The target is a ParB N-terminal domain-containing protein from Candidatus Micrarchaeota.

Target sequence: MRFHIVCISELKGHEFPEQSRVDELERDLRKRGTLLKPIVADRGTKVILDGHCRCDALRRLGCSKVAVRFVDYSSGEIEVRRWSGGEITKEEVLEAGMRGILMKPKTSKHMIIRDGRRLHISRICRNEHIPLAKLS

Starting nanobody, numbered sequentially along the chain: QVQLQESGGGLVQAGGSLRLSCAASGSIFSSNSVGWYRQAPGKEREFVAAITPGGNTAYADSVKGRFTISRDNAKNTVYLQMNSLKPEDTAVYYCAVASPYSGVIDYWGQGTQVTVSS

Predicted complex (target, then binder):
Amino acid sequence: MRFHIVCISELKGHEFPEQSRVDELERDLRKRGTLLKPIVADRGTKVILDGHCRCDALRRLGCSKVAVRFVDYSSGEIEVRRWSGGEITKEEVLEAGMRGILMKPKTSKHMIIRDGRRLHISRICRNEHIPLAKLS
Amino acid sequence: QVQLQESGGGLVQAGGSLRLSCAASGSIFSSNSVGWYRQAPGKEREFVAAITPGGNTAYADSVKGRFTISRDNAKNTVYLQMNSLKPEDTAVYYCAVASPYSGVIDYWGQGTQVTVSS
Repeated sequence: MRFHIVCISELKGHEFPEQSRVDELERDLRKRGTLLKPIVADRGTKVILDGHCRCDALRRLGCSKVAVRFVDYSSGEIEVRRWSGGEITKEEVLEAGMRGILMKPKTSKHMIIRDGRRLHISRICRNEHIPLAKLS
Repeated sequence: QVQLQESGGGLVQAGGSLRLSCAASGSIFSSNSVGWYRQAPGKEREFVAAITPGGNTAYADSVKGRFTISRDNAKNTVYLQMNSLKPEDTAVYYCAVASPYSGVIDYWGQGTQVTVSS
């Protein structure tokens, strides 16, 4: 499946980024010079499902763009839960993103069903090694 | 060009209270979520609390019930009321303004020191 290079400003976040993770990602990106994998967002709404911290790290490095794999978030193969345990719905995630109501870091965890197994949604992305120069 | 100015930090005894303020030049707070982060010496910067333009709030577990974030739209200012302060709350507190769409942090304040003595 394809990824697209889009402006970060076209995407809608639903969580504040966790700054300790952003620090790690910034160091990694600076050292390697590439974004390993696309982030994941809903095709219809542009709400980020996985990648808030990578977007923040890229912006720190002066990039305006990110590689995104778009999915159909309405698909029954995609599930969301709270990292803390307890429930959160896709509707709550979409409402947060569409209305700019940013949740605290590490609120939602997105999973995808593949061959009867629940995997973190990032597993749909391959290592693409996108040069930071393409993300300026 | 947005400038953020934090104030209200200082030295306080454990169990005491402080009120931090974050004032912005311009009307940025009417359309942007505002967060407070803190960084203790030798530690990573961590999320403390946030408030959206619509008034929804979020708190880190370590401060929930003790800290209250609020906004005054007329003054273009966000406040962090910190009650029942503990020595582990000692840190530089930073105001942060998130992009209204992507949620990346567009602006950081300079920070204000909070020191809680035992």

All structures and effects here are computational predictions assessed at the binding interface, not measurements.

## Mutant 1: S33N/Y101S/S102G

In CDR1, S33 rests against target F16. In CDR3, Y101 and S102 form backbone hydrogen bonds with target G13 and L11, respectively, and S102 also contacts target I8. Predicted binding is stronger with the three mutations, and this mutant becomes the parent sequence.

N33 keeps the contact with target F16 and hydrogen-bonds to the backbone of target G100 and L102, as its longer amide side chain allows. S101 bonds to the backbone of target S9, and G102 retains the bond to target L11. Better polar pairing and a slimmer CDR3 could both help, but their effects can't be separated.

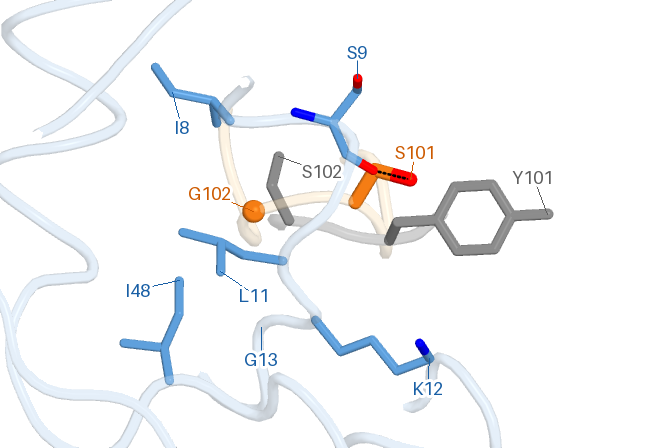
S102G and Y101S near target I8, S9, L11 and G13, with old side chains gray, new ones orange and target residues blue. Dashes in these pictures mark polar contacts in a single prediction; the description keeps to bonds found in a majority of the models.

## Mutant 2: G54V

G54, in CDR2, has no consistent contact with the target. The valine version outperforms the parent in silico and is carried forward.

V54 lies against target I101, so the likely gain is a hydrophobic contact where glycine offers no side chain. Framework E44 also picks up a salt bridge with target R27.

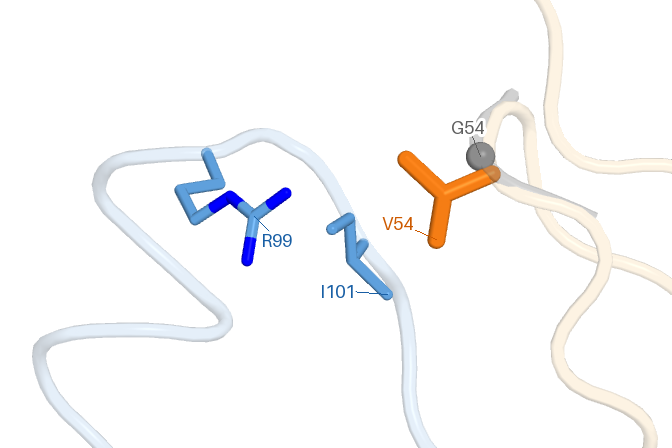
G54V with target R99 and I101.

## Mutant 3: A50F/N56I/Y59V

All three positions are in CDR2. A50 contacts target F16, N56 only grazes target I101, and the backbone of Y59 hydrogen-bonds to target K104. The mutant comes out far behind in the prediction and is dropped.

F50 touches target F16, M103 and K104, while I56 finds no lasting partner and V59 only brushes target K104. A phenyl ring may be too bulky for the space alanine fills beside target F16, though either of the other mutations could contribute.

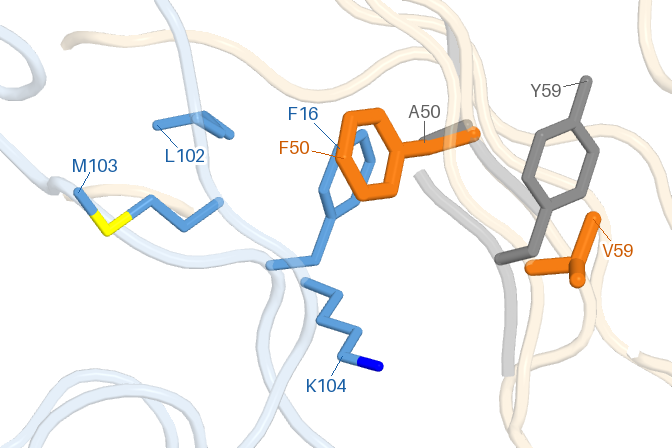
A50F and Y59V with target F16, L102, M103 and K104.

## Mutant 4: A58H

A58, also in CDR2, sits against target K104. Histidine leaves predicted binding essentially unchanged, so the parent sequence stays.

H58 hydrogen-bonds to the backbone of target L102 and contacts target M103 and K104, while framework R45 loses touch with target Q19. There seems to be room for a larger residue here, but the extra contacts bring no net benefit.

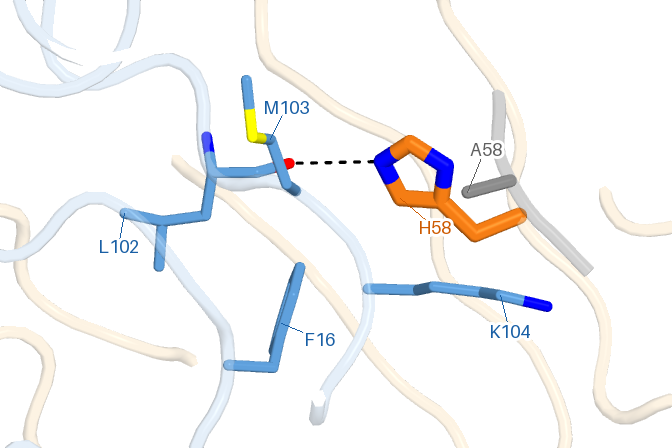
A58H with target L102, M103 and K104.

## Mutant 5: P53Q/G103L

P53 in CDR2 skims target G100, and G103 in CDR3 lies in light contact with target G13, E15, P17 and L102. This pair is predicted to destabilize the complex greatly and is not kept.

Q53 bonds to the backbone of target R99, and L103 reaches target I8, L11, G13 and I48. Meanwhile, binder A98 leaves target F16, and the backbone bond to target G13 passes from binder P100 to S101. Leucine probably fits only by rearranging CDR3, although P53Q may share the cost.

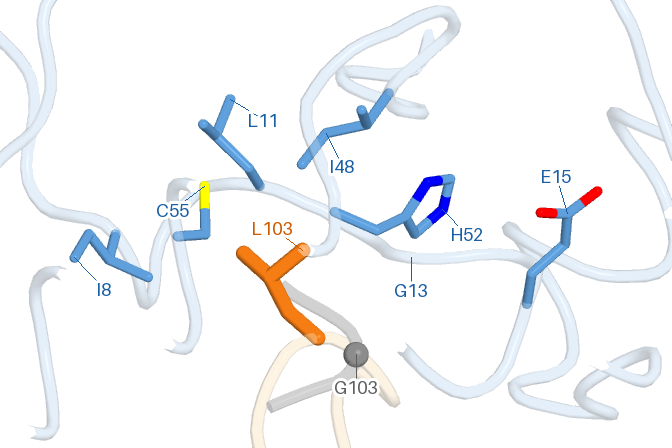
G103L among target I8, L11, G13 and I48.

## Mutant 6: P100A/I105G

In CDR3, P100 shares a backbone hydrogen bond with target G13 and touches target G100. I105 rests on target P17, and its backbone bonds to target D56. The mutant underperforms severely in silico, leaving the parent in place.

The prediction settles on no reliable binding mode, so there are no new contacts to read. Losing proline's rigidity and isoleucine's hydrophobic bulk together plausibly leaves the loop too floppy.

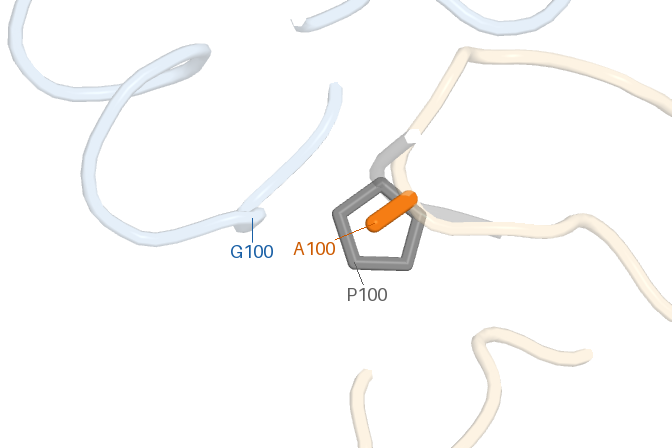
P100A with target G100.

## Mutant 7: V104N

V104 in CDR3 sits against a target helix, at C55, D56 and R59. With asparagine here, predicted binding is much weaker, and the mutation is discarded.

N104 touches the same residues and even adds a hydrogen bond to the backbone of target D56. However, binder P100 loses target G13 and G100, and binder S101 loses target S9. The site appears to prefer a compact nonpolar group: an amide is costly to strip of water, and accommodating it may shift the rest of the loop.

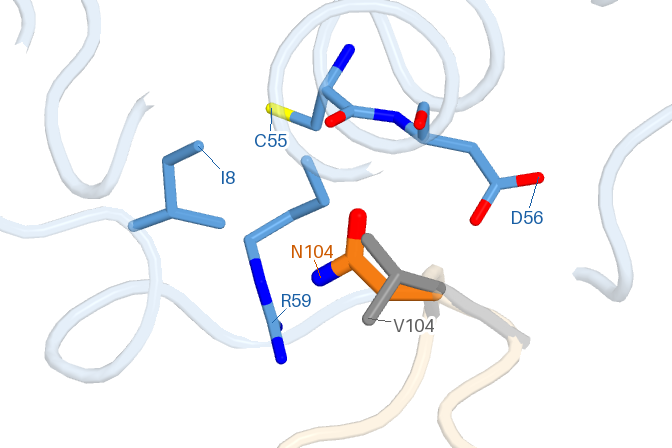
V104N with target C55, D56 and R59.

## Mutant 8: N33S/T52S

N33 contacts target F16 and L102 and bonds to the backbone of target G100 and L102. T52, in CDR2, touches target I101. The double mutant comes out level in the prediction, and the parent sequence is retained.

S33 keeps target F16 and the bond to target G100 but lets go of target L102. S52 still touches target I101, now joined by binder N56. Either both serines are tolerated, or a loss at one position offsets a gain at the other.

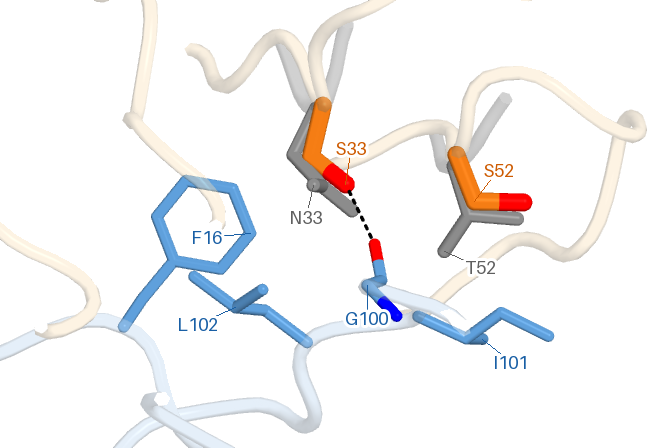
N33S and T52S with target F16, G100, I101 and L102.

## Mutant 9: N33S/G102A

N33S again replaces the amide that bonds to target G100 and L102, this time alongside a methyl group at G102, whose backbone pairs with target L11. The mutant underperforms in silico and is set aside.

S33 touches target F16 and L102 without either hydrogen bond. A102 keeps the bond to target L11 and adds contact with target C55. Farther away, binder E44 loses its salt bridge and sits near the like-charged target E24. Since N33S was part of a neutral pair in mutant 8, alanine is the likelier cause, but it isn't isolated.

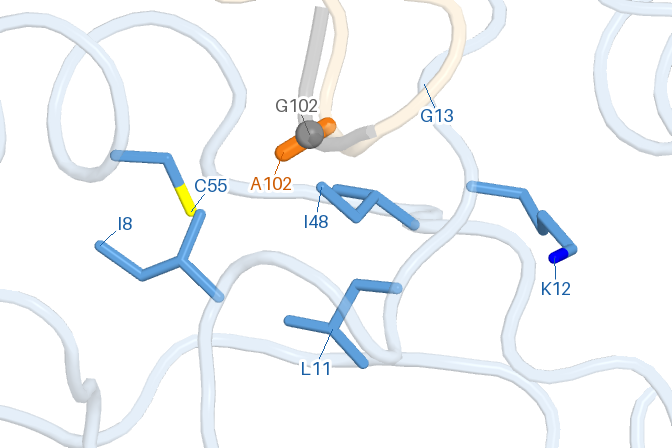
G102A with target I8, L11, G13 and C55.

## Mutant 10: N33D/G102A

Here G102A, at the residue paired with target L11, comes with aspartate in place of the N33 amide that bonds to the backbone of target G100 and L102. Predicted binding is far weaker than the parent's, and neither mutation is kept.

No dependable complex emerges. Only position 33 differs from mutant 9, which points to aspartate for the further decline. It can't donate side-chain hydrogen bonds, and it would put a negative charge beside the hydrophobic target F16 and L102.

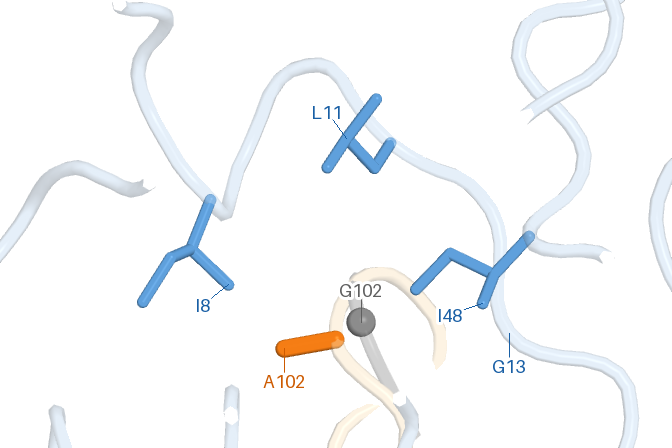
G102A laid onto the parent's pose, with target I8, L11, G13 and I48.

## Mutant 11: S101P/G103P

S101 touches target S9, while G103 makes only glancing contacts around target G13 and P17. The two prolines are predicted to destabilize the complex, so the parent stands.

P101 contacts target K12 and forms a backbone bond with target G13, and P103 meets target I8, I48 and C55. But binder P100 and G102 lose their backbone bonds to target G13 and L11, and binder A98 leaves target F16. Proline restricts backbone angles and has no amide hydrogen, so the loop probably can't hold its former shape.

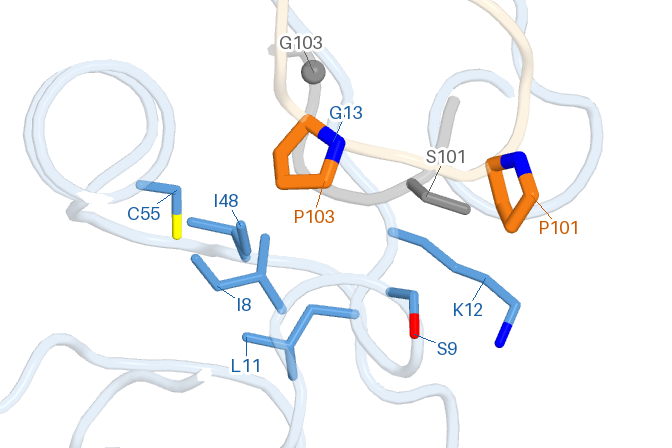
S101P and G103P with target I8, K12, G13, I48 and C55.

## Mutant 12: V34T/G102R

V34 in CDR1 is in marginal contact with target F16, and G102 makes the backbone bond to target L11. This combination falls far behind in the prediction and is dropped.

T34 remains just as marginal. R102 loses the bond to target L11 and places its positive charge near target R59, while binder P100 and S101 come away from target G13 and S9. Arginine's bulk and charge are the more likely explanation.

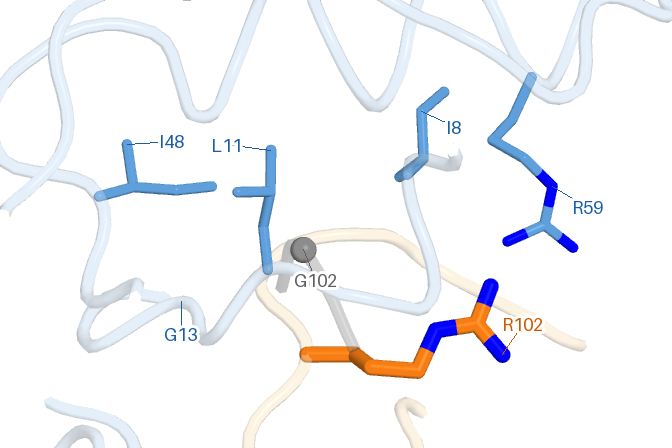
G102R with target I8, L11 and R59.

## Mutant 13: N56L/G102M

N56 is at the fringe of target I101, and G102 pairs with the backbone of target L11. With hydrophobic residues at both positions, predicted binding is much weaker, and the parent is unchanged.

L56 still only grazes target I101. M102 contacts target I8 and S9, but the backbone bond to target L11 disappears, as does the one from binder P100 to target G13. Methionine is uncharged, so the resemblance to mutant 12 suggests that size alone is a problem at position 102.

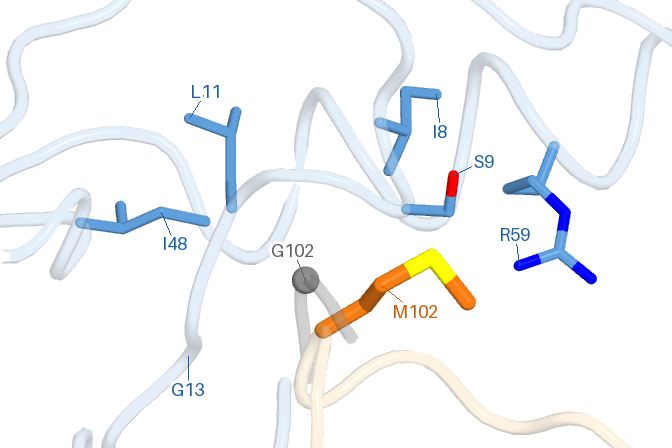
G102M with target I8, S9 and L11.

## Mutant 14: N33I/P53L/I105G

N33 bonds to the backbone of target G100 and L102, P53 skims target G100, and I105 contacts target P17 and D56. The triple mutant underperforms by a wide margin in silico and is not carried forward.

Its placement on the target is too uncertain to interpret. Isoleucine can't make the side-chain hydrogen bonds of N33, and I105G also appears in mutant 6, which likewise lacks a reliable pose. Both are suspects, but neither is tested alone.

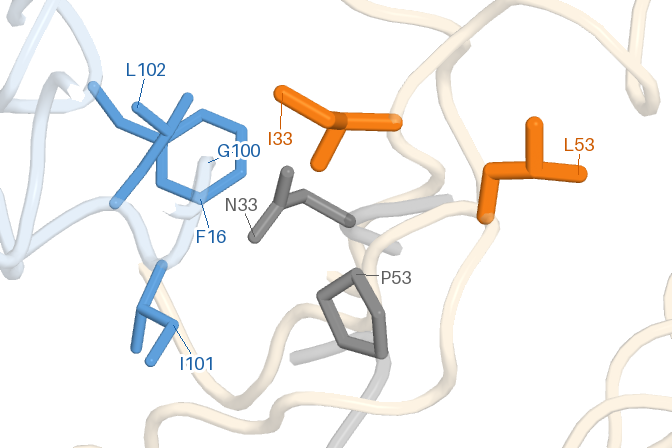
N33I and P53L with target F16, G100, I101 and L102.

## Mutant 15: T52S/D106I

T52 touches target I101, and D106 in CDR3 forms a salt bridge with target R59. The mutant comes out ahead in the prediction and becomes the parent sequence.

S52 keeps its contact, and I106 lies against target R59, presumably along the nonpolar part of the arginine. Binder Y37 and I105 gain contact with target F16, and binder N56 with target I101, although binder E44 loses its salt bridge and Y59 its bond to target K104. T52S was part of a neutral pair in mutant 8, so D106I may be the main contributor. An exposed salt bridge can be worth less than nonpolar contact.

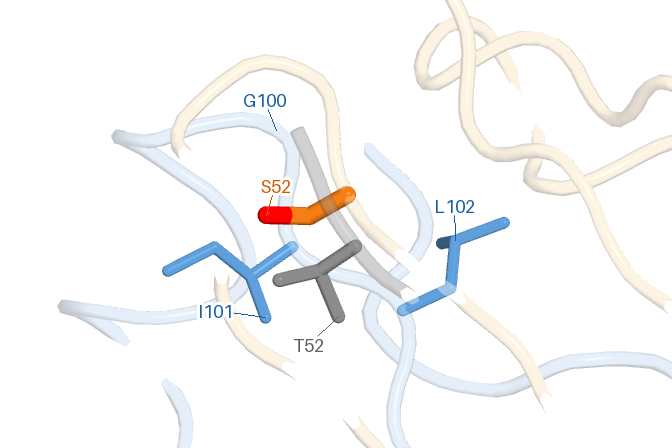
T52S with target G100, I101 and L102.

## What the target wants

The best design is mutant 15, which carries S33N/T52S/G54V/Y101S/S102G/D106I. Its interface is confidently modelled, and its predicted binding is far stronger than the starting nanobody's.

Final sequence: QVQLQESGGGLVQAGGSLRLSCAASGSIFSSNNVGWYRQAPGKEREFVAAISPVGNTAYADSVKGRFTISRDNAKNTVYLQMNSLKPEDTAVYYCAVASPSGGVIIYWGQGTQVTVSS

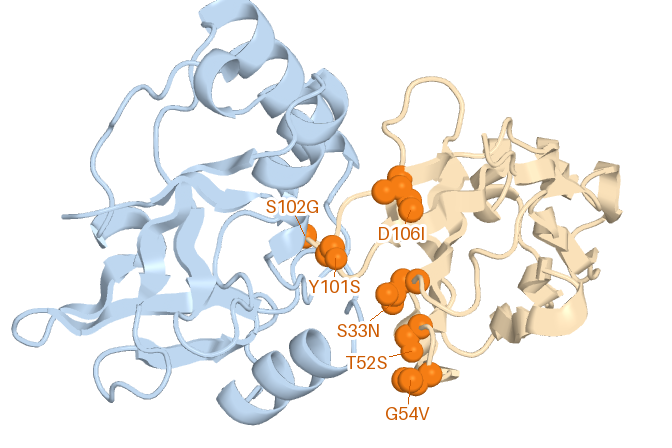
The final complex, with the target pale blue, the binder pale orange and side chains that differ from the start as orange spheres.

The predictions favor a binder that surrounds target F16, here with N33, Y37, F47, A50, A98 and I105. Binder position 33 suits a neutral hydrogen-bond donor facing the backbone of target G100 and L102. Target I101 takes a hydrophobic partner at binder position 54, supported by S52 and N56. The framework also contributes, with Y37, R45 and W108 against target Q19, E44 bonded to target S20, and D61 paired with target K104.

In CDR3, the predictions favor P100, a small residue at 101, and glycines at 102 and 103, which together preserve backbone bonds to target G13 and L11. Nonpolar V104, I105 and I106 then cover target P17 and the helix bearing C55, D56 and R59.

The clearest things to avoid are aspartate at binder position 33 and asparagine at 104. Bulk at 50, 102 or 103, extra prolines in CDR3 and glycine at 105 also look unfavorable, though they appear only in combinations. Added contacts are not predicted to pay off when they disturb the way CDR3 sits on the target.